# Heavy- and light-chain substitutions against a staphylococcal DUF3168 protein

The target is a DUF3168 domain-containing protein from Staphylococcus; the sequence shown may be one domain of it. The binder is an antibody Fv, a heavy and a light variable domain. All structures and binding results here were computed by models; none was measured.

Target sequence: MQSAQFQLFNYIFKQVSALGVPVITMRDYHDDVPYPFVMIQSMTDDEHKATFDSYTGRPSATLHIWGLDDDRGAHDALYMQVHNILSDDIALDGYTLFNAQINTNVSDNDTTEQTLIHTTINVEYDAH

Starting design, heavy then light chain: VH: QVHLVQSGSELKKPGASVKVSCKASGYTFTEESMKWVRQAPGQGLEWMGWILPEYEIPAYAQGFTGRFVFSLDTSVDTAFLEISSLKTEDTGIYYCATVLSSIDPETWNIKSYKSVWGRGTLVTVSS VL: QSVLTQPPSASGTPGQSVNISCSGSSSILGKRGVYWYQQLPGTAPKLLIYRTNKRPSGVPDRFSGSKSDTSASLAISGLRSEDEADYYCATIVNNRRFKLFGGGTKLTVL

The two are predicted to dock like this:
Amino acid sequence: MQSAQFQLFNYIFKQVSALGVPVITMRDYHDDVPYPFVMIQSMTDDEHKATFDSYTGRPSATLHIWGLDDDRGAHDALYMQVHNILSDDIALDGYTLFNAQINTNVSDNDTTEQTLIHTTINVEYDAH
Amino acid sequence: QVHLVQSGSELKKPGASVKVSCKASGYTFTEESMKWVRQAPGQGLEWMGWILPEYEIPAYAQGFTGRFVFSLDTSVDTAFLEISSLKTEDTGIYYCATVLSSIDPETWNIKSYKSVWGRGTLVTVSS
Amino acid sequence: QSVLTQPPSASGTPGQSVNISCSGSSSILGKRGVYWYQQLPGTAPKLLIYRTNKRPSGVPDRFSGSKSDTSASLAISGLRSEDEADYYCATIVNNRRFKLFGGGTKLTVL
Repeated sequence: MQSAQFQLFNYIFKQVSALGVPVITMRDYHDDVPYPFVMIQSMTDDEHKATFDSYTGRPSATLHIWGLDDDRGAHDALYMQVHNILSDDIALDGYTLFNAQINTNVSDNDTTEQTLIHTTINVEYDAH
Repeated sequence: QVHLVQSGSELKKPGASVKVSCKASGYTFTEESMKWVRQAPGQGLEWMGWILPEYEIPAYAQGFTGRFVFSLDTSVDTAFLEISSLKTEDTGIYYCATVLSSIDPETWNIKSYKSVWGRGTLVTVSS
Repeated sequence: QSVLTQPPSASGTPGQSVNISCSGSSSILGKRGVYWYQQLPGTAPKLLIYRTNKRPSGVPDRFSGSKSDTSASLAISGLRSEDEADYYCATIVNNRRFKLFGGGTKLTVL
């Protein structure tokens, strides 16, 4: 039986991939991935990952949605689909995740060539 | 130094199976996707797909969704490519490859980028 | 057939410059970076250029890349005999992040 964190990552990866957008990890950010895409942060890479509670009895995840600023409606629609996936109770092997606590931050990233919309989603669950 | 060390050449008959290994060293194996690339004799490069070691999530390109299986053993930092029901058209060199990068957390700009390839494993399928 | 088209061959003389082209549709090249690989005879590919015009550490600045909406170019200045190799362009083409390689260009240094 895999840990709740491992199973949660795979669940999110599978469910978000079914939306028809690219899903990557933070290590693949260097790829020139078509916008919009979702990035799921790795929970085992301390060297360059954002700090978060990896597990204190409450499974958690951090997701990033990157998109072009020329279609903010499409970005918001993708965000709502991802948010709905994360909000549901999740049945895992040997765990049930519930009571999702979701925090969202949206910012513009005005880097060299394009303005991008960057949405960060943090989710934490109760488990039994 | 970062190295990908692949297993030696294989000679097989049609219908057999083969398992190619790719042992990684010099980086944190669980943090990087492993990519597989095929090159038929005298031909160009062909992307087969990738596997994410941290969660063992494979992705296969079109044409590689049946007889080709990517897998891992994270206890020995080794990736595997298994090909079942071998055909003569499976003859070629199979490369494993990865990319190491670092990202500025404030700007999200890429600070470093390093591509690493194994030397390749020749698989020959003939009757 | 390949979505990225390269000439099958190119040639140059030592000390000169050569360009190797890579053509594709604007839906592929217009929104994505291009990667260039060098494959010396009997060896694994080596990345020369990532994201159109960036060089990994250890790649000399005589290798450079550029792109338009339908074409990419690898430029090699100060050509040397050790540059004789096959050169492949590549890009990321779909939601599963497959790389698509061009057919390759054999560079001969005379």

Numbering is sequential along each chain.

## The site

The target's site combines a greasy helix face (Phe6, Phe9, Phe13, with Asn10), a long loop from Gly20 to Pro34, and strand residues Met39, His64, Trp66 and His118. The loop runs from nonpolar Val21 and Pro22 to charged Arg27, Asp28, Asp31 and Asp32. A second loop, Ser42 to Thr44, lies at the edge.

In the starting model, heavy Trp108 in CDR-H3 covered the strand residues, while CDR-H2 met the helix through Leu52, Tyr55 and Ile57. CDR-H1 faced Arg27, and the light chain held much of the long loop.

## Trial 1: heavy glutamate 32 to glutamine, light asparagine 95 to proline

Together these substitutions were predicted to impair binding, so the starting design remained the best design so far. Heavy Glu32, in CDR-H1, had formed a salt bridge with the target's Arg27. Light Asn95, in CDR-L3, had hydrogen-bonded to the backbone of Gly20 and lain against Val21 and Pro22. The new contacts could not be modelled reliably. Proline's rigid ring may suit this part of CDR-L3 poorly, though the pair was not tested separately.

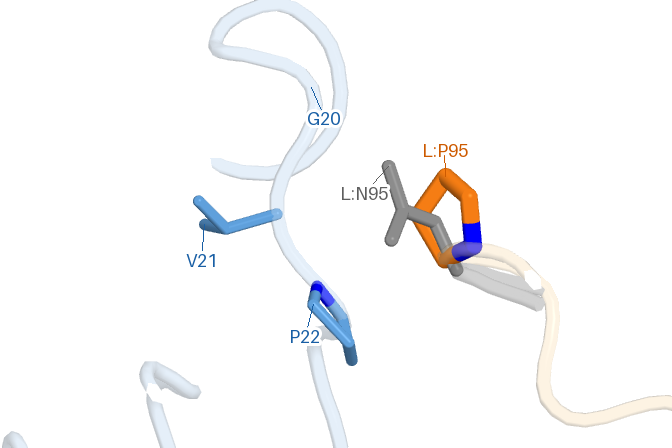
Light asparagine 95 (gray) to proline (orange), beside the target's Gly20, Val21 and Pro22 (blue). Dashes in these pictures mark polar contacts in a single prediction; the discussion ignores those that don't recur across predictions.

## Trial 2: heavy valine 99 to isoleucine, light arginine 97 to tyrosine

The modelled interaction got weaker than in the best design so far, and neither substitution was kept. Heavy Val99, in CDR-H3, had touched the target's His30. Light Arg97, in CDR-L3, had formed salt bridges with Asp28 and Asp31 and also covered Ile24 and Val33. The model did not settle where the replacements would sit. Tyrosine's bulky ring may fit poorly where arginine's slender chain had lain, but the isoleucine could also have contributed.

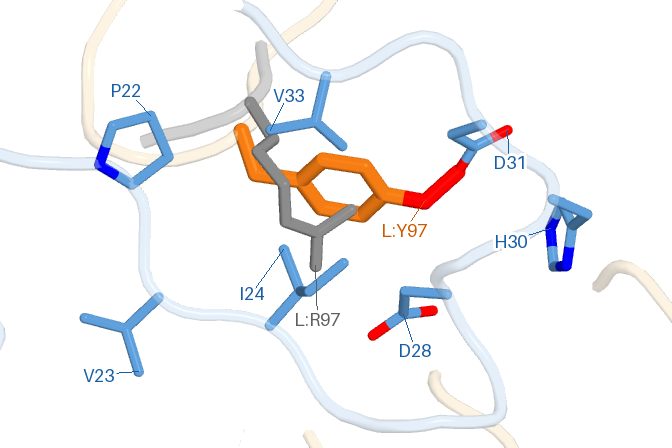
Light arginine 97 to tyrosine, with the target's Pro22, Val23, Ile24, Asp28, His30, Asp31 and Val33.

## Trial 3: heavy isoleucine 103 to tyrosine, light arginine 97 to phenylalanine

This pair, too, was predicted to be damaging, and the best design so far stood. Heavy Ile103, in CDR-H3, had rested against the target's Tyr29, while light Arg97 had made the same contacts as before. The variant's own contacts remained uncertain. Phenylalanine, like tyrosine, is a bulky aromatic, which may again be the difficulty at light 97; the change at heavy 103 cannot be separated from it.

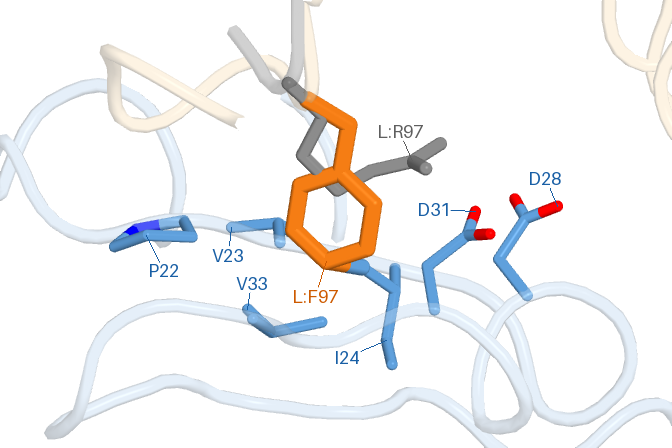
Light arginine 97 to phenylalanine, with the target's Pro22, Val23, Ile24, Asp28, Asp31 and Val33.

## Trial 4: heavy isoleucine 110 to glycine, heavy tyrosine 113 to phenylalanine, light asparagine 95 to serine

A large predicted loss followed, and all three substitutions were dropped. Heavy Ile110 and Tyr113, both in CDR-H3, had flanked the target's His30, and light Asn95 had held Gly20, Val21 and Pro22. No dependable contacts were modelled for the variant. Glycine has no side chain with which to cover His30, which probably hurt, but the three effects are entangled.

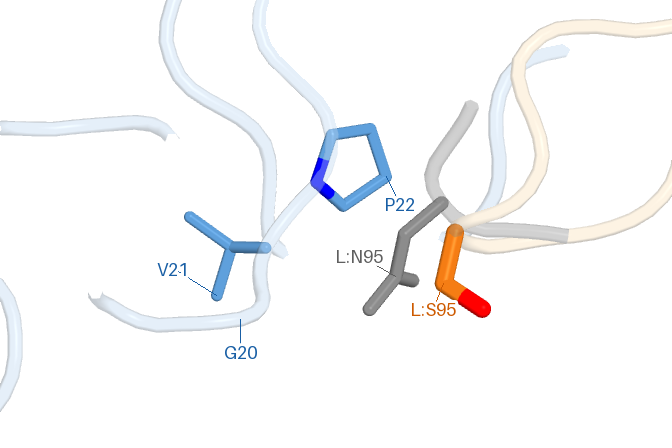
Light asparagine 95 to serine, with the variant laid onto the earlier design's pose near the target's Gly20, Val21 and Pro22.

## Trial 5: heavy glutamate 31 to arginine, heavy glutamate 32 to methionine, light tyrosine 35 to asparagine

The trio was predicted to impair binding, leaving the best design so far unchanged. In CDR-H1, heavy Glu31 had lain against the target's Arg27 and bonded to it through its own backbone, and Glu32 had added a salt bridge. Light Tyr35, in CDR-L1, had hydrogen-bonded to the backbone of Asp32. The new arrangement was not predicted with confidence. Placing a positively charged arginine near Arg27 probably caused repulsion, though the trial does not isolate it.

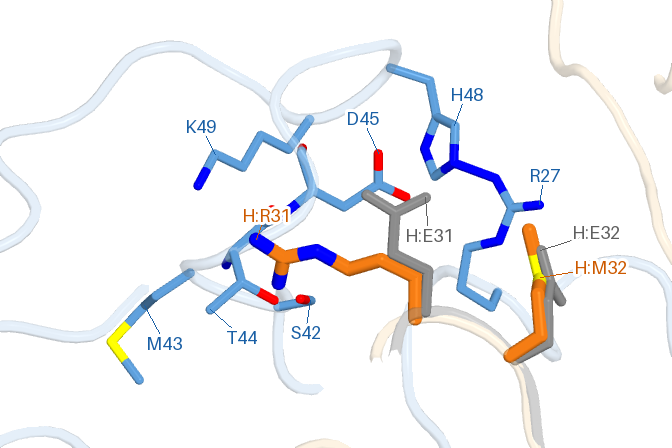
Heavy glutamate 31 to arginine and glutamate 32 to methionine, laid onto the earlier design's pose, with the target's Arg27, Ser42, Met43, Thr44, Asp45, His48 and Lys49.

## Trial 6: heavy tyrosine 55 to tryptophan, heavy tryptophan 108 to serine

Against the best design so far, the modelled interaction became far weaker, and both substitutions were rejected. Heavy Tyr55, in CDR-H2, had covered the target's Phe6, Phe9 and Met43. Heavy Trp108 had spanned Met26, Tyr29, Met39, His64, Trp66 and His118. The variant's contacts were unclear, but serine is too small and polar to replace so broad an aromatic surface, a likely reason for much of the loss.

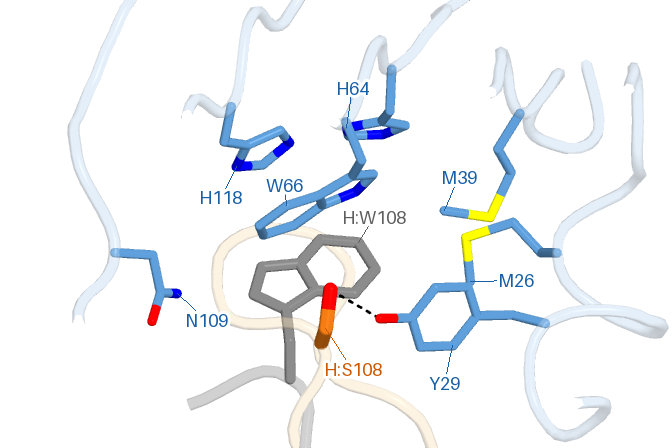
Heavy tryptophan 108 to serine, with the target's Met26, Tyr29, Met39, His64, Trp66, Asn109 and His118.

## Trial 7: heavy glutamate 32 to glycine, light isoleucine 92 to valine, light asparagine 95 to valine

The combination was predicted to improve binding and became the best design so far. Heavy Gly32 gave up the salt bridge with the target's Arg27, though heavy Thr30 gained a backbone hydrogen bond to that residue. Light Val92, in CDR-L3, kept its contact with Asp32 but lost Asp31. Light Val95 lost the hydrogen bond to Gly20 yet still covered Gly20, Val21 and Pro22. A nonpolar valine plausibly suits Val21 and Pro22, but the gain belongs to the set.

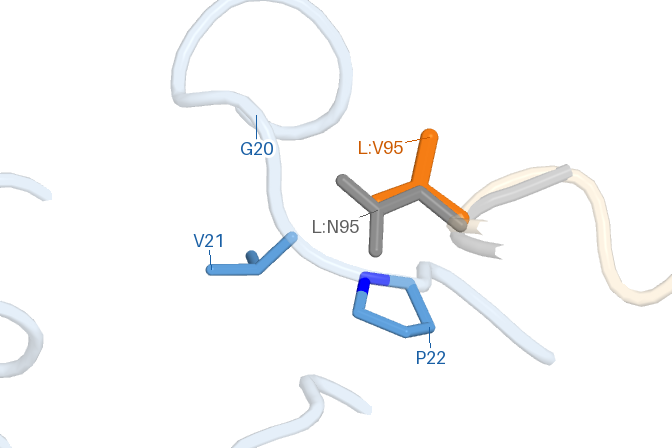
Light asparagine 95 to valine, with the target's Gly20, Val21 and Pro22.

## Trial 8: heavy serine 101 to arginine, heavy threonine 107 to isoleucine

These two CDR-H3 substitutions were predicted to be severely damaging, and the trial 7 design was retained. Heavy Ser101 had hydrogen-bonded to the target's His30 and nestled against it; heavy Thr107 had only a marginal contact with Asn109. The replacement contacts were not resolved. Arginine may simply be too large for the space serine occupied, though isoleucine 107 was never tried alone.

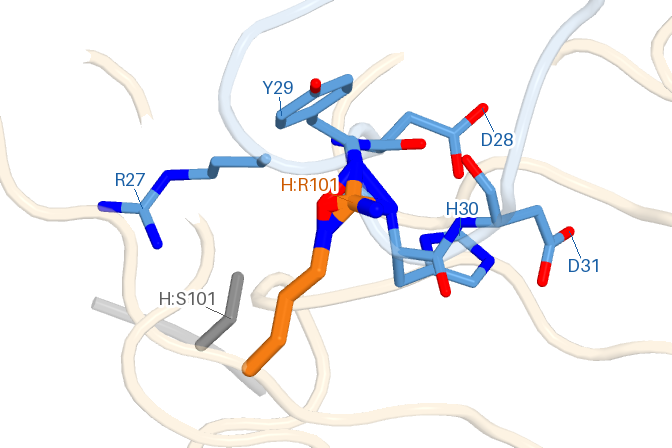
Heavy serine 101 to arginine, with the target's Arg27, Asp28, Tyr29, His30 and Asp31.

## Trial 9: light valine 92 to phenylalanine, light valine 95 to tryptophan, light arginine 97 to serine

This rebuilt CDR-L3 brought a predicted loss, so none of it was carried forward. Phe92 kept the target's Asp32 and added Pro34, but Trp95 retained only Pro22. Ser97 lost everything Arg97 had held: the salt bridge with Asp28, the hydrogen bond to the backbone of Val23, and the contacts with Ile24 and Val33. Light Tyr35 and Arg51 also lost hydrogen bonds to the loop's backbone. Serine is probably too short to fill arginine's place, although the larger neighbors may have contributed.

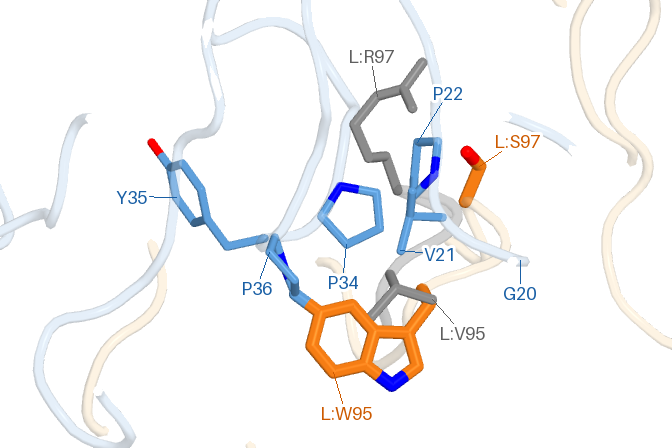
Light valine 95 to tryptophan and arginine 97 to serine, the old binder laid onto the new pose, with the target's Gly20, Val21, Pro22, Pro34, Tyr35 and Pro36.

## Trial 10: heavy threonine 30 to glutamate, heavy tyrosine 55 to phenylalanine, light valine 95 to proline

Predicted binding fell far below that of the best design so far, which was left as it was. Heavy Thr30 had bonded to the target's Arg27 through its backbone, heavy Tyr55 had covered Phe6 and Phe9, and light Val95 had covered Gly20, Val21 and Pro22. The variant's contacts could not be trusted. The size of the drop is not explained: phenylalanine keeps an aromatic ring, and glutamate's charge is opposite to that of Arg27.

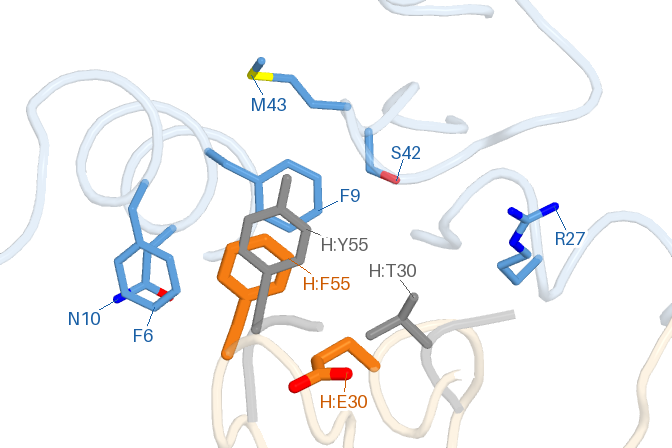
Heavy tyrosine 55 to phenylalanine and threonine 30 to glutamate, with the target's Phe6, Phe9, Asn10, Arg27, Ser42 and Met43.

## Trial 11: heavy serine 112 to glycine, light glycine 33 to alanine, light arginine 97 to leucine

The modelled interaction got stronger, and this trio was carried forward as the best design so far. Heavy residue 112, in CDR-H3, made no lasting target contact before or after. Light Ala33, in CDR-L1, kept its backbone hydrogen bond to the target's Asp32 and added side-chain contact. Leu97 gave up the salt bridge with Asp28 but covered Pro22 and Val33. Leucine's nonpolar chain may suit those two residues, though its share of the gain is unknown.

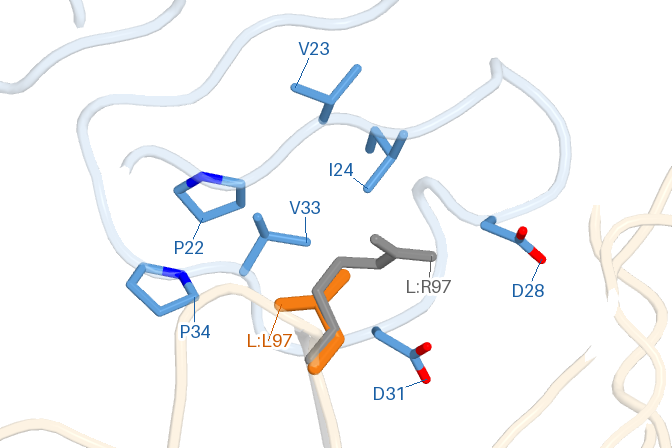
Light arginine 97 to leucine, with the target's Pro22, Val23, Ile24, Asp28, Asp31, Val33 and Pro34.

## Trial 12: heavy threonine 28 to isoleucine, light alanine 33 to asparagine, light valine 95 to proline

Here binding was predicted to suffer, and the trial 11 design stayed in place. Heavy residue 28, in CDR-H1, touched nothing on the target in either form. Asn33 hydrogen-bonded to the target's Asp32 through its side chain, but Pro95 lost the contacts with Val21 and Pro22. Elsewhere, heavy Lys35 gained a salt bridge with Asp31 while light Arg32 lost one with Asp32. Proline's rigidity may again have been unsuitable, but the mixed changes leave this open.

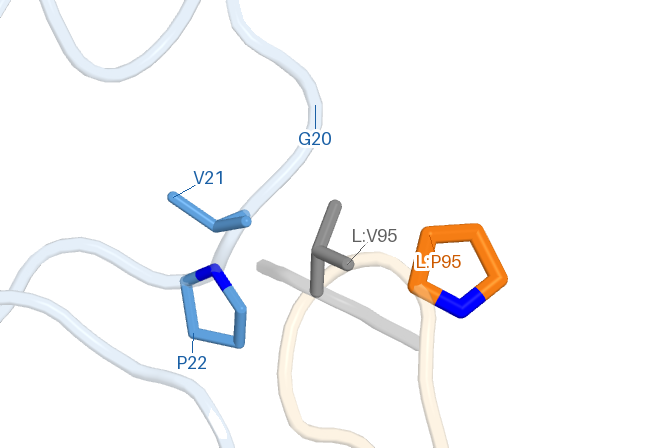
Light valine 95 to proline, with the target's Gly20, Val21 and Pro22.

## Trial 13: light alanine 33 to asparagine, light lysine 99 to arginine

The pair was predicted to impair binding and was not adopted. Asn33 kept alanine's contacts with the target's Asp32 and added a side-chain hydrogen bond, while Arg99, in CDR-L3, preserved lysine's salt bridge with Asp31. Nearby, however, light Arg32 lost its salt bridge with Asp32 and Tyr35 its hydrogen bond to that residue's backbone. The larger, polar asparagine may have disturbed these neighbors, at a cost greater than its own new bond.

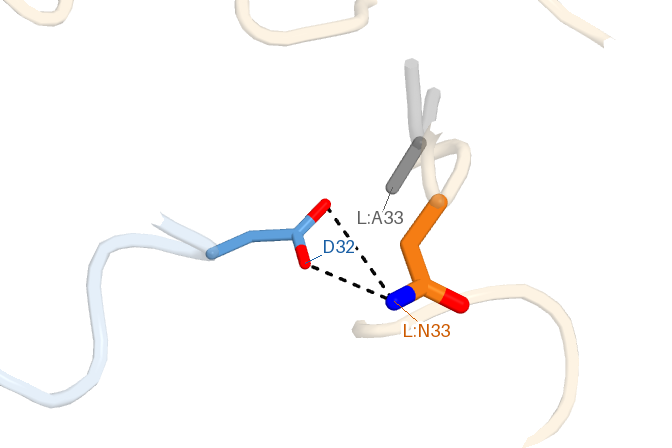
Light alanine 33 to asparagine, with the target's Asp32.

## Trial 14: heavy asparagine 109 to threonine, light arginine 96 to glutamine

Both substitutions were carried forward after a predicted gain over the best design so far. Heavy residue 109, in CDR-H3, had no lasting target contact in either form. Light Arg96, in CDR-L3, had grazed the target's Ser17, and Gln96 did not keep even that. The contacts therefore do not explain the improvement.

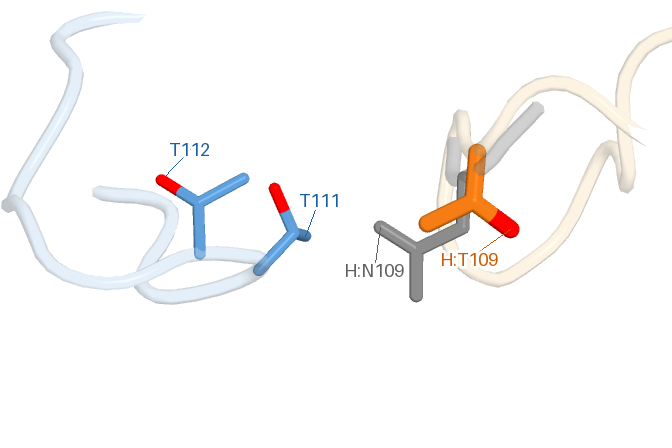
Heavy asparagine 109 to threonine, with the target's Thr111 and Thr112.

## The final design

The trial 14 design was the overall best, with a large predicted improvement over the start. Confidence in its modelled interface was moderate.

Final design, heavy then light chain: VH: QVHLVQSGSELKKPGASVKVSCKASGYTFTEGSMKWVRQAPGQGLEWMGWILPEYEIPAYAQGFTGRFVFSLDTSVDTAFLEISSLKTEDTGIYYCATVLSSIDPETWTIKGYKSVWGRGTLVTVSS VL: QSVLTQPPSASGTPGQSVNISCSGSSSILGKRAVYWYQQLPGTAPKLLIYRTNKRPSGVPDRFSGSKSDTSASLAISGLRSEDEADYYCATVVNVQLFKLFGGGTKLTVL

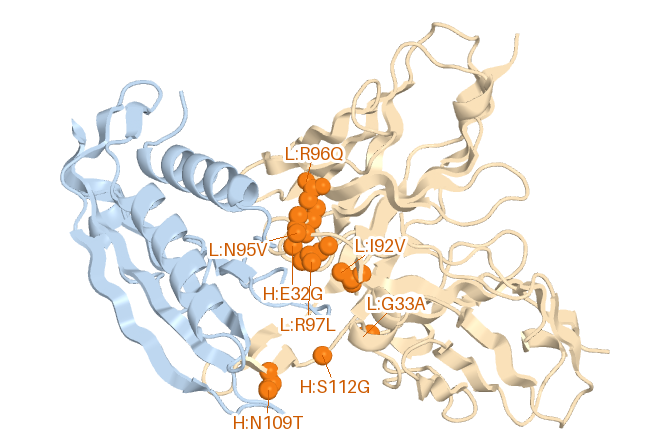
The whole final complex, with the target in pale blue, the binder in pale orange, and side chains that differ from the start shown as orange spheres.

## What this target wants from a binder

The predictions favor a broad aromatic at heavy 108, where tryptophan covers Met26, Met39, His64, Trp66 and His118. They also favor keeping heavy Leu52, Tyr55 and Ile57 against the helix phenylalanines; both replacements of Tyr55 fell in trials with large losses, though never alone. Around His30, the retained residues were Val99, Ser101, Ile110 and Tyr113, and a large charged side chain at 101 looks risky.

On the light chain, the favored pattern is a modest nonpolar residue at 95 and 97, facing Val21, Pro22 and Val33. Proline at 95 lost each time it appeared, and tyrosine, phenylalanine and serine at 97 all lost, always alongside other substitutions. At 33, small alanine fared better than asparagine, despite the latter's extra hydrogen bond. Light Tyr35 and Lys99 answer the acidic Asp31 and Asp32 with polar and positively charged groups.

Near Arg27, added positive charge is best avoided. A salt bridge from heavy 32 does not appear essential, since glycine there was part of an improved design, although glutamine and methionine were in weaker ones. More broadly, an added polar contact did not guarantee a better prediction, and the last gain came from positions with almost no target contact.